Side-chain swaps in a nanobody against a Prevotella DUF3781 protein

The target is a DUF3781 domain-containing protein from Prevotella.

Target sequence, possibly a single domain: MIIEKLCYTELVYDRINRKLGLHLSPHEIESFVSEIIESTDDAHIQKRGKNYYVTNDAAHVRIRVNSFKYGVITVDII

Starting nanobody, numbered sequentially along the chain: QVQLQESGGGLVQPGGSLRLSCAASGRSVSDYSMSWFRQAPGKEREFVAVAFRGGGGTFYADSVQGRFTVSRDDAKNTVYLQMNSLKPEDTAVYYCAIARRGFFGRYIDYWGQGTQVTVSS

Folding the sequences together gives this model.
Amino acid sequence: MIIEKLCYTELVYDRINRKLGLHLSPHEIESFVSEIIESTDDAHIQKRGKNYYVTNDAAHVRIRVNSFKYGVITVDII
Amino acid sequence: QVQLQESGGGLVQPGGSLRLSCAASGRSVSDYSMSWFRQAPGKEREFVAVAFRGGGGTFYADSVQGRFTVSRDDAKNTVYLQMNSLKPEDTAVYYCAIARRGFFGRYIDYWGQGTQVTVSS
Repeated sequence: MIIEKLCYTELVYDRINRKLGLHLSPHEIESFVSEIIESTDDAHIQKRGKNYYVTNDAAHVRIRVNSFKYGVITVDII
Repeated sequence: QVQLQESGGGLVQPGGSLRLSCAASGRSVSDYSMSWFRQAPGKEREFVAVAFRGGGGTFYADSVQGRFTVSRDDAKNTVYLQMNSLKPEDTAVYYCAIARRGFFGRYIDYWGQGTQVTVSS
């Protein structure tokens, strides 16, 4: 599962907080990302080039994950 | 125009429970995520919990996980926050918020007026 393989750099936590307008801890960010991916239907997980795009309309976010090493790249508001 | 009215705040002893309600009027909330934020004196407003639209689930801040439960009743245009095992550090003004785009502070479409929760002996 993508969730079991996810990894995070120190810089991505700051990026995600800025994108979301929140002040979540690293643990809260990882929990949020995991819960969003876990609740997203496989049909809304698309591979484009080197990345997976996880689109969850209910939560208004799209998560981008590197498809090779499963590094979380960013979270975008949609 | 939407208006949000919180209720259920008050004074409670440590270990106690409270149930907050937030009723929306003027528009159906079914397309909105409904969330709770809180602000203690001298601190910034912080995220507490969200109930996503369309049965998309819930998410909690670490500080309340396992003690607080957010729920929504779209037929009543209402979001609830069940707060159990309350601690003095939960003392704050609690704000209901709704947003069409997520639950994020700068994207909140409407804020409630707040209800005071005080946890003290």

All structures here are computed, and every change in binding reflects how a prediction rates the mutant's interface, not a measurement.

Problem. The starting binder is the first reference, the design to beat. G57F puts phenylalanine in place of a CDR2 glycine that has no lasting contact with the target. Should this mutant be considered a predicted downgrade?

Solution. No, it is an upgrade and becomes the reference. F57 lies against target E35 and I36. Binder F104 also gains target F32, while binder R53 loses target A58. The ring probably helps by covering helix surface that glycine leaves bare.

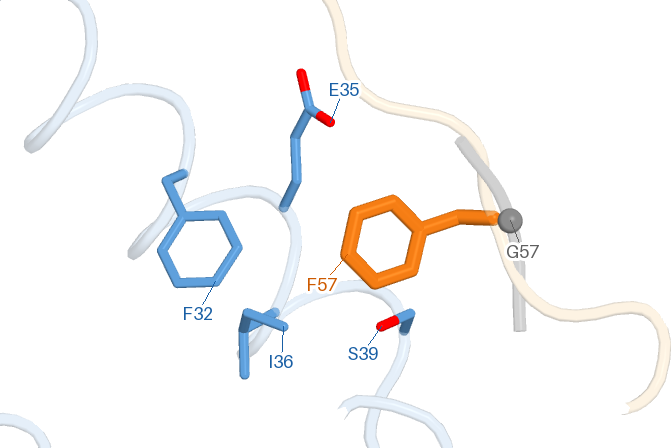
G57F is shown near target F32, E35, I36 and S39, with the old side chain gray, the new one orange and target residues blue. Throughout, dashed lines are the polar contacts of just the one model drawn; a bond that most other predictions lack is treated as absent in the text.

Problem. G102W replaces a CDR3 glycine that only grazes target A59 and H60. State whether the swap is favourable or unfavourable for predicted binding.

Solution. Unfavourable, so the reference stands. W102 contacts target L20, F32, H60, V61 and I77 and hydrogen-bonds to the L20 backbone. However, binder F104 trades target V61 and I77 for L22, which binder F37 loses. In this setting, tryptophan may compete with its neighbour for the same nonpolar patch.

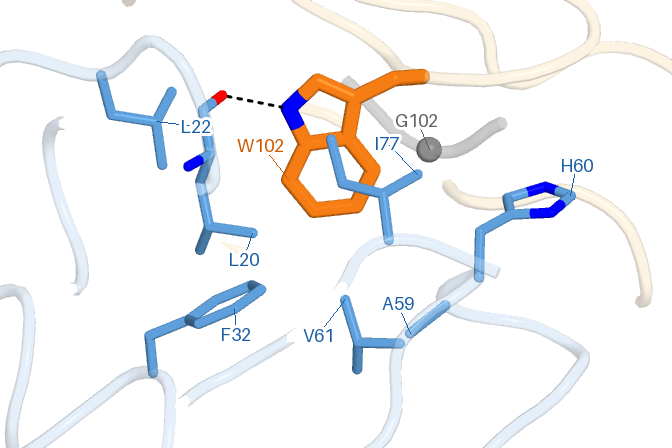
G102W is shown with target L20, L22, F32, A59, H60, V61 and I77.

Problem. In CDR2, binder R53 hydrogen-bonds to the target D57 backbone and to target H60, against which it also rests. If I introduce R53Q, does predicted binding go down?

Solution. No, it goes up, and this mutant is the new reference. Q53 only brushes target A58 and H60, and binder R106 loses its hydrogen bond to the target R18 backbone. A shorter, uncharged side chain may sit more easily here, but the contacts do not explain the gain.

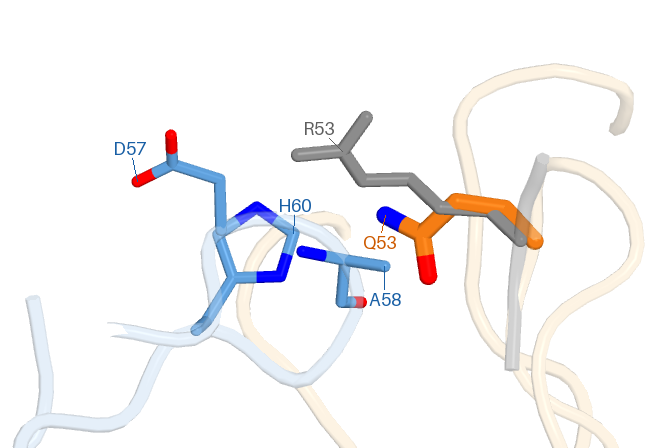
R53Q is shown with target D57, A58 and H60.

Problem. Binder S33, in CDR1, makes no consistent contact with the target. Is modelled binding diminished in the S33M mutant?

Solution. Yes, it is diminished, and the swap is set aside. M33 reaches target A59, binder F59 gains target E35, and binder F104 gains target L22. A backbone hydrogen bond between binder G105 and target L20 disappears, which may outweigh those additions.

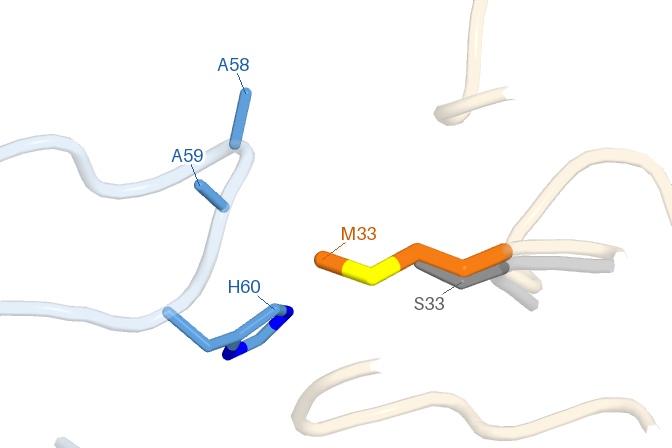
S33M is shown with target A58, A59 and H60.

Problem. D31T removes a negative charge from a CDR1 position that does not engage the target. Going by the prediction, should it be avoided?

Solution. Not necessarily; it looks neutral, and the reference keeps D31. Threonine does not engage the target either, which probably explains why little changes.

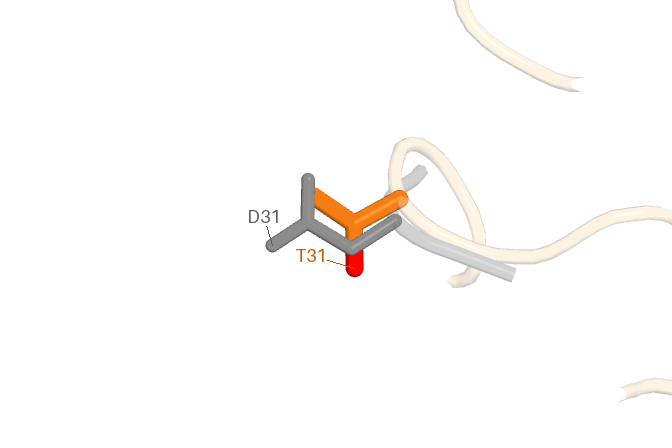
D31T is shown with no target residue near enough to draw.

Problem. S33M/F52S/G102W alters all three CDRs. Binder S33 has no regular partner, F52 rests on target A59, and G102 skims target A59 and H60. True or false: these swaps would boost predicted affinity.

Solution. True, predicted affinity rises greatly, and all three swaps enter the reference. The binder shifts on the target. M33 meets target H60, and S52 hydrogen-bonds to the target A58 backbone. W102 lies against target L20, L22, F32, V61 and I77 and hydrogen-bonds to the A59 backbone.

Binder F47, F59 and R101 gain target L22, E35 and I78, respectively, while binder R100, F103 and F104 lose target H60, F32 and L20. Since S33M and G102W each lose as single swaps, the changes seem to depend on their surroundings. Perhaps shrinking residue 52 allows a pose that fits both larger side chains, but no single swap can be credited from this mutant.

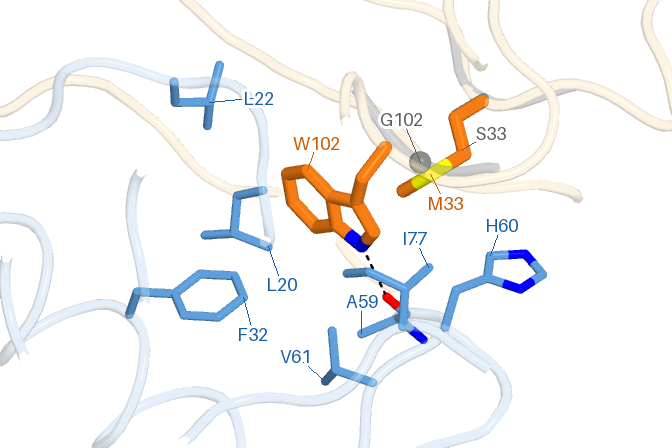
G102W and S33M are shown with target L20, L22, F32, H60, V61 and I77, with the old binder laid onto the new pose.

Problem. Binder M33 touches target H60, S52 bonds to the target A58 backbone, and F57 now covers target F32, I36 and A59. Should M33S/S52R/F57G be considered a predicted downgrade from the reference?

Solution. Yes, a large one, and it is discarded. The mutant cannot be placed reliably on the target, so its contacts are unknown. Losing two nonpolar side chains could be responsible, as could crowding at position 52.

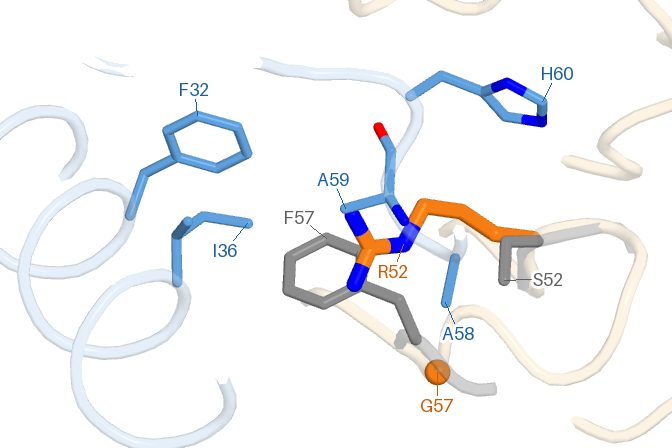
F57G and S52R are laid onto the reference pose beside target F32, I36, A58, A59 and H60.

Problem. S52G/F57L/F59G changes three CDR2 residues. Binder S52 bonds to target A58, F57 covers target F32, I36 and A59, and F59 lies along target S31, F32 and E35. State whether the set is favourable or unfavourable for computed binding.

Solution. Strongly unfavourable, and the reference stays. No trustworthy arrangement of the complex emerges. Removing both aromatic rings from the target helix is a plausible cause, though it cannot be separated from the loss of the serine hydroxyl.

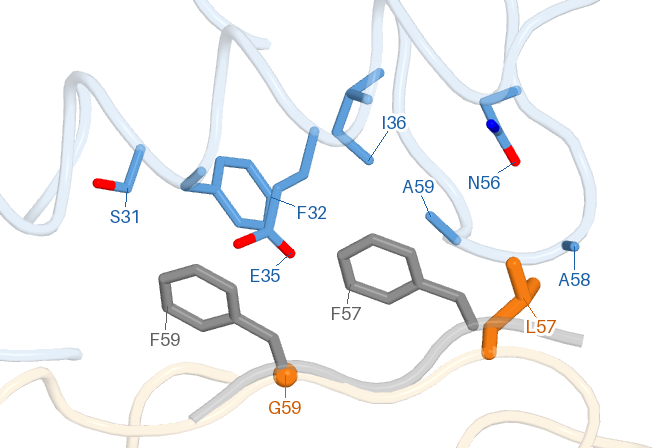
F57L and F59G are laid onto the reference pose beside target S31, F32, E35, I36 and A59.

Problem. Binder R106, in CDR3, has no persistent target contact in the reference. If I introduce R106K, which keeps the positive charge, does predicted binding go down?

Solution. Yes, it drops sharply, so arginine stays. K106 also lacks a partner. Binder F57 gains target A58, and hydrogen bonds form from binder R101 to target H60 and from binder W102 to target L20. Yet R101 no longer rests against H60, and the binder's framework residues F37 and F47 both lose target L22. The effect appears indirect, and contacts at position 106 do not account for it.

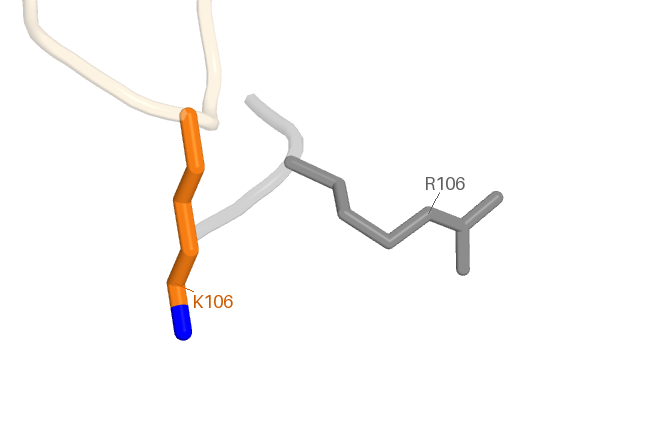
R106K is shown with no target residue within drawing range.

Problem. D31T is now made in the current reference, where binder D31 still has no stable contact with the target. Is predicted binding diminished?

Solution. Yes, this time it is diminished, and D31 is kept. T31 finds no partner, and binder F104 loses target K19. The link between the two is unclear, but a swap that is neutral in one background need not be so in another.

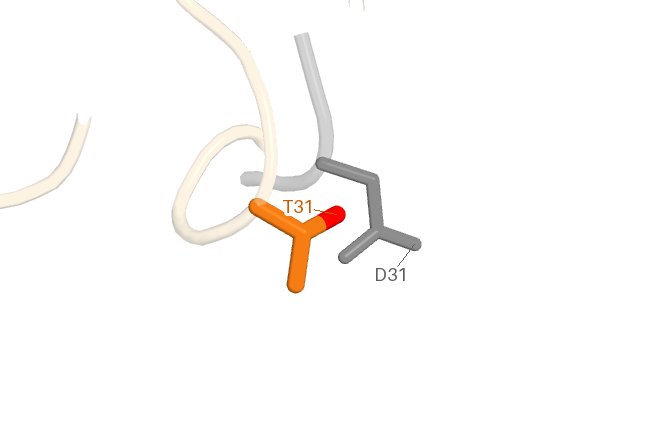
D31T is shown in the current reference, with no target residue close enough to appear.

Problem. Binder M33 and Q53 both lean on target H60, with Q53 now hydrogen-bonding to it, and F57 covers target F32, I36 and A59. Should M33A/Q53R/F57G be avoided?

Solution. Yes, predicted binding drops steeply, and the reference is unchanged. The modelled placement is too uncertain to give contacts. Two swaps undo earlier gains and the third shortens a side chain that touches target H60, so any of them may contribute.

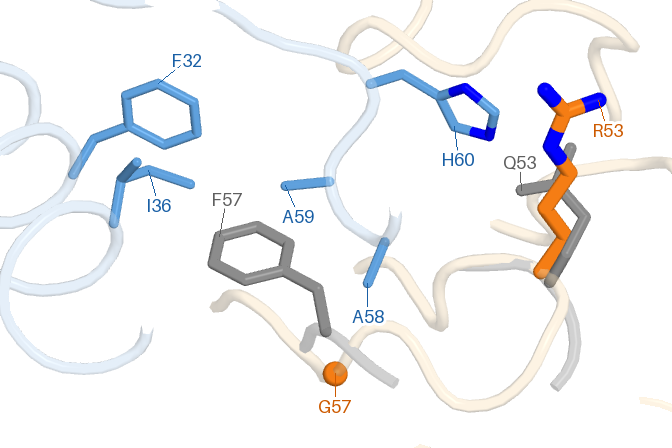
F57G and Q53R are laid onto the reference pose beside target F32, I36, A58, A59 and H60.

Problem. Binder S52 is the small CDR2 residue that hydrogen-bonds to the target A58 backbone. True or false: S52W would boost expected affinity.

Solution. False; expected affinity falls a long way, and serine stays. W52 touches target F32 and A59 and bonds to the A59 backbone, while binder F59 gains target L24 and E28. However, binder Q53 and R101 no longer rest on target H60, and binder F37 loses target L22. The bulky ring probably disturbs the fit of its neighbours.

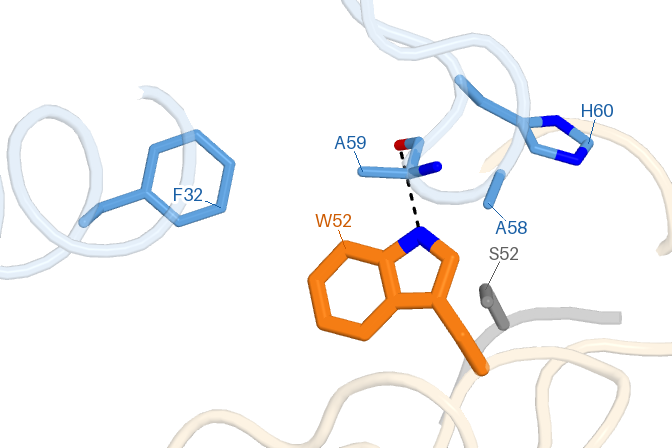
S52W is shown with target F32, A58, A59 and H60.

Problem. Binder M33 touches target H60, T58 in CDR2 grazes target E35, and R101 in CDR3 stretches across target H60, I77 and I78. Should M33S/T58R/R101W be considered a predicted downgrade?

Solution. Yes, a severe one, and it is not carried forward. S33 and R58 hold no regular contacts, and W101 only skims target H60. Binder F103 and F104 gain target A59 and L22, respectively, but binder F47, S52 and Q53 lose contacts with target L22, A58 and H60. Thinner coverage around H60 may matter, though this mutant cannot apportion the blame.

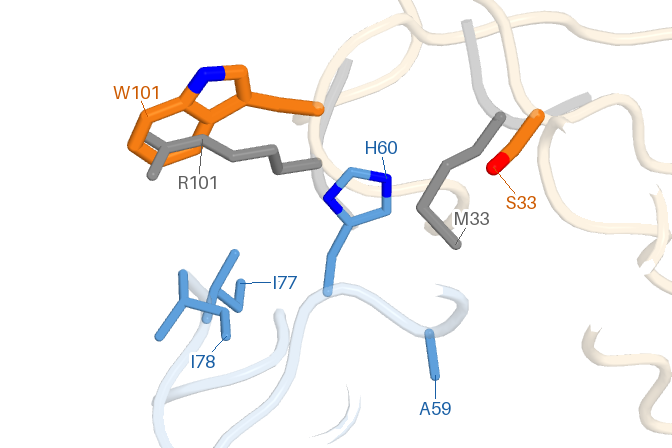
R101W and M33S are shown with target A59, H60, I77 and I78.

Problem. W102G removes the CDR3 tryptophan that touches target L20, L22, F32, V61 and I77 and bonds to the A59 backbone. State whether this is favourable or unfavourable for modelled binding.

Solution. Unfavourable, so W102 is retained. Glycine only brushes target A59 and H60. Binder R100, F103 and F104 recover their earlier contacts with target H60, F32 and L20, while binder F47, S52 and Q53 lose contacts with target L22, A58 and H60. Tryptophan therefore helps in this background, probably by filling the nonpolar patch once M33 and S52 are present.

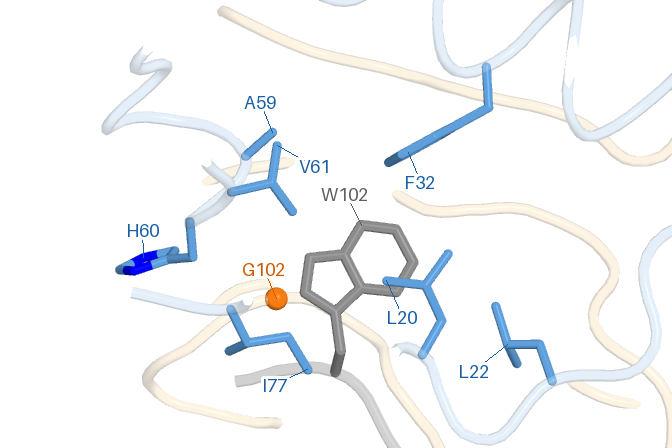
W102G is shown with target L20, L22, F32, A59, H60, V61 and I77.

Problem. Binder F57, in CDR2, sits against target F32, I36 and A59. If I enlarge its ring with F57W, does predicted binding go down?

Solution. Yes, it drops markedly, and phenylalanine stays. W57 touches the same residues. Binder F59 gains target L24, and binder R101 and W102 gain hydrogen bonds to target H60 and L20. However, binder F37 and F47 lose target L22, and binder S52 loses its bond to target A58. The larger ring may nudge the binder out of its best fit.

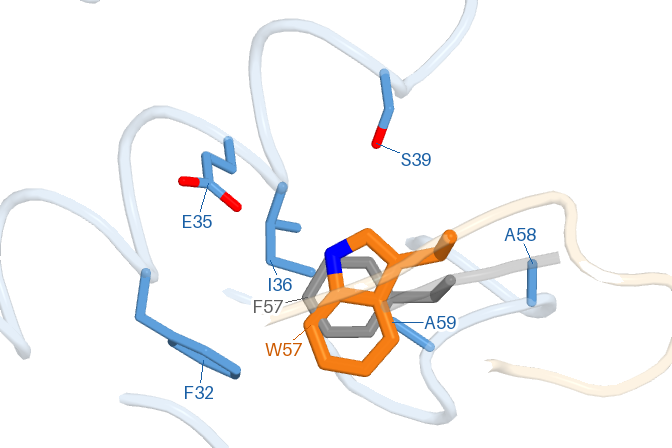
F57W is shown with target F32, E35, I36, S39, A58 and A59.

Problem. Binder T58 lies between F57 and F59 in CDR2 and makes only glancing contact with target E35. Is computed binding diminished in the T58R mutant?

Solution. Yes, greatly, and the reference holds. Despite its opposite charge, R58 also merely grazes target E35. Binder F57, F59 and R101 gain contacts with target E35, L24 and H60, but binder F37 and F47 lose target L22, and binder S52 loses target A58. Those losses may explain the drop. T58R alone could thus account for much of the loss in M33S/T58R/R101W.

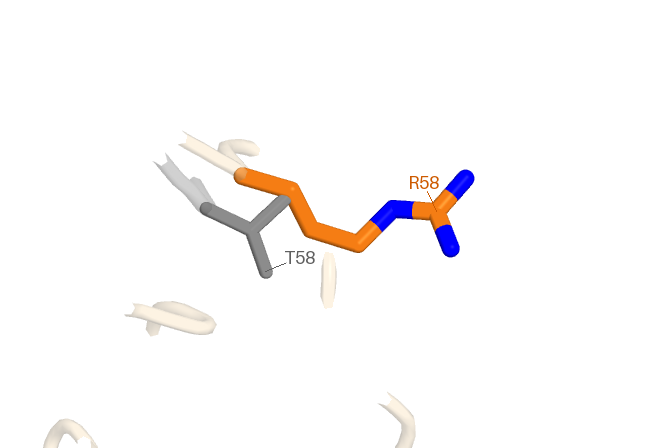
T58R is shown with no target residue near enough to draw.

Problem. Binder F59, in CDR2, lies along S31, F32 and E35 of the target helix. Should F59I, which keeps the position nonpolar, be avoided?

Solution. Yes, predicted binding drops heavily, and F59 remains. The mutant has no dependable modelled position on the target. Nonpolar character alone seems insufficient, and the site probably needs the reach or flat face of a ring.

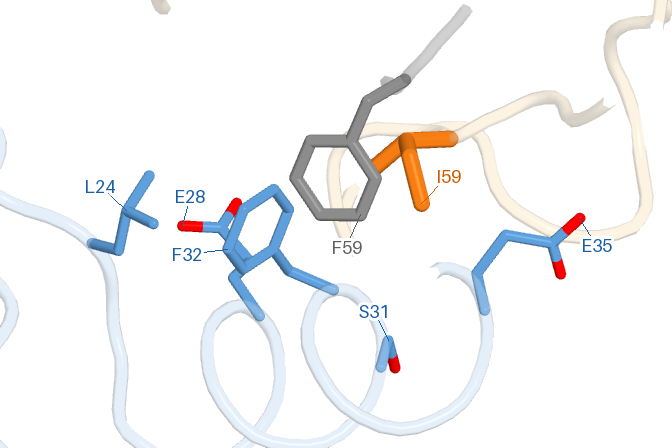
F59I is shown with target L24, E28, S31, F32 and E35.

The best design overall carries S33M/F52S/R53Q/G57F/G102W. It is predicted to bind far better than the start, and its interface is modelled with confidence.

Final sequence: QVQLQESGGGLVQPGGSLRLSCAASGRSVSDYMMSWFRQAPGKEREFVAVASQGGGFTFYADSVQGRFTVSRDDAKNTVYLQMNSLKPEDTAVYYCAIARRWFFGRYIDYWGQGTQVTVSS

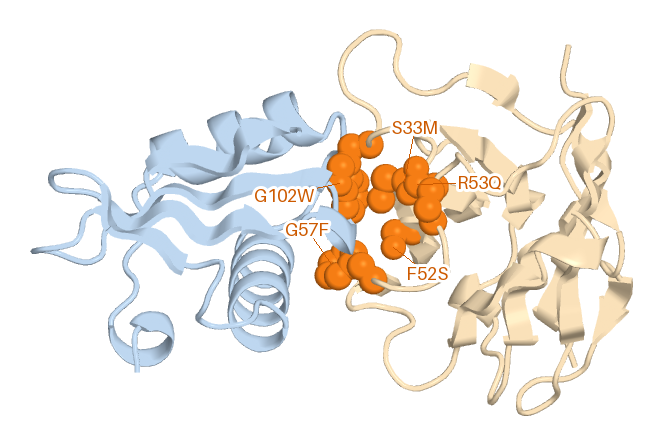
The final complex is shown with the target pale blue, the binder pale orange and the side chains that differ from the start as orange spheres.

The predictions favour a binder that covers this target's nonpolar surface with well-fitted aromatic rings. Phenylalanines at binder positions 57 and 59 suit the target helix bearing S31, F32, E35 and I36. Tryptophan at 102 suits the target patch of L20, L22, F32, V61 and I77 when accompanied by methionine at 33 and a small hydrogen-bonding serine at 52. Binder M33, Q53 and R101 surround target H60, with glutamine preferred to arginine at 53. Binder F37 and F47 cover target L22, and many losing mutants give up one or both of these contacts.

The predictions disfavour bulk at binder position 52, glycine or tryptophan at 57, arginine at 58 and isoleucine at 59. They also favour keeping binder D31 and R106, although neither holds a lasting contact with the target in the final design.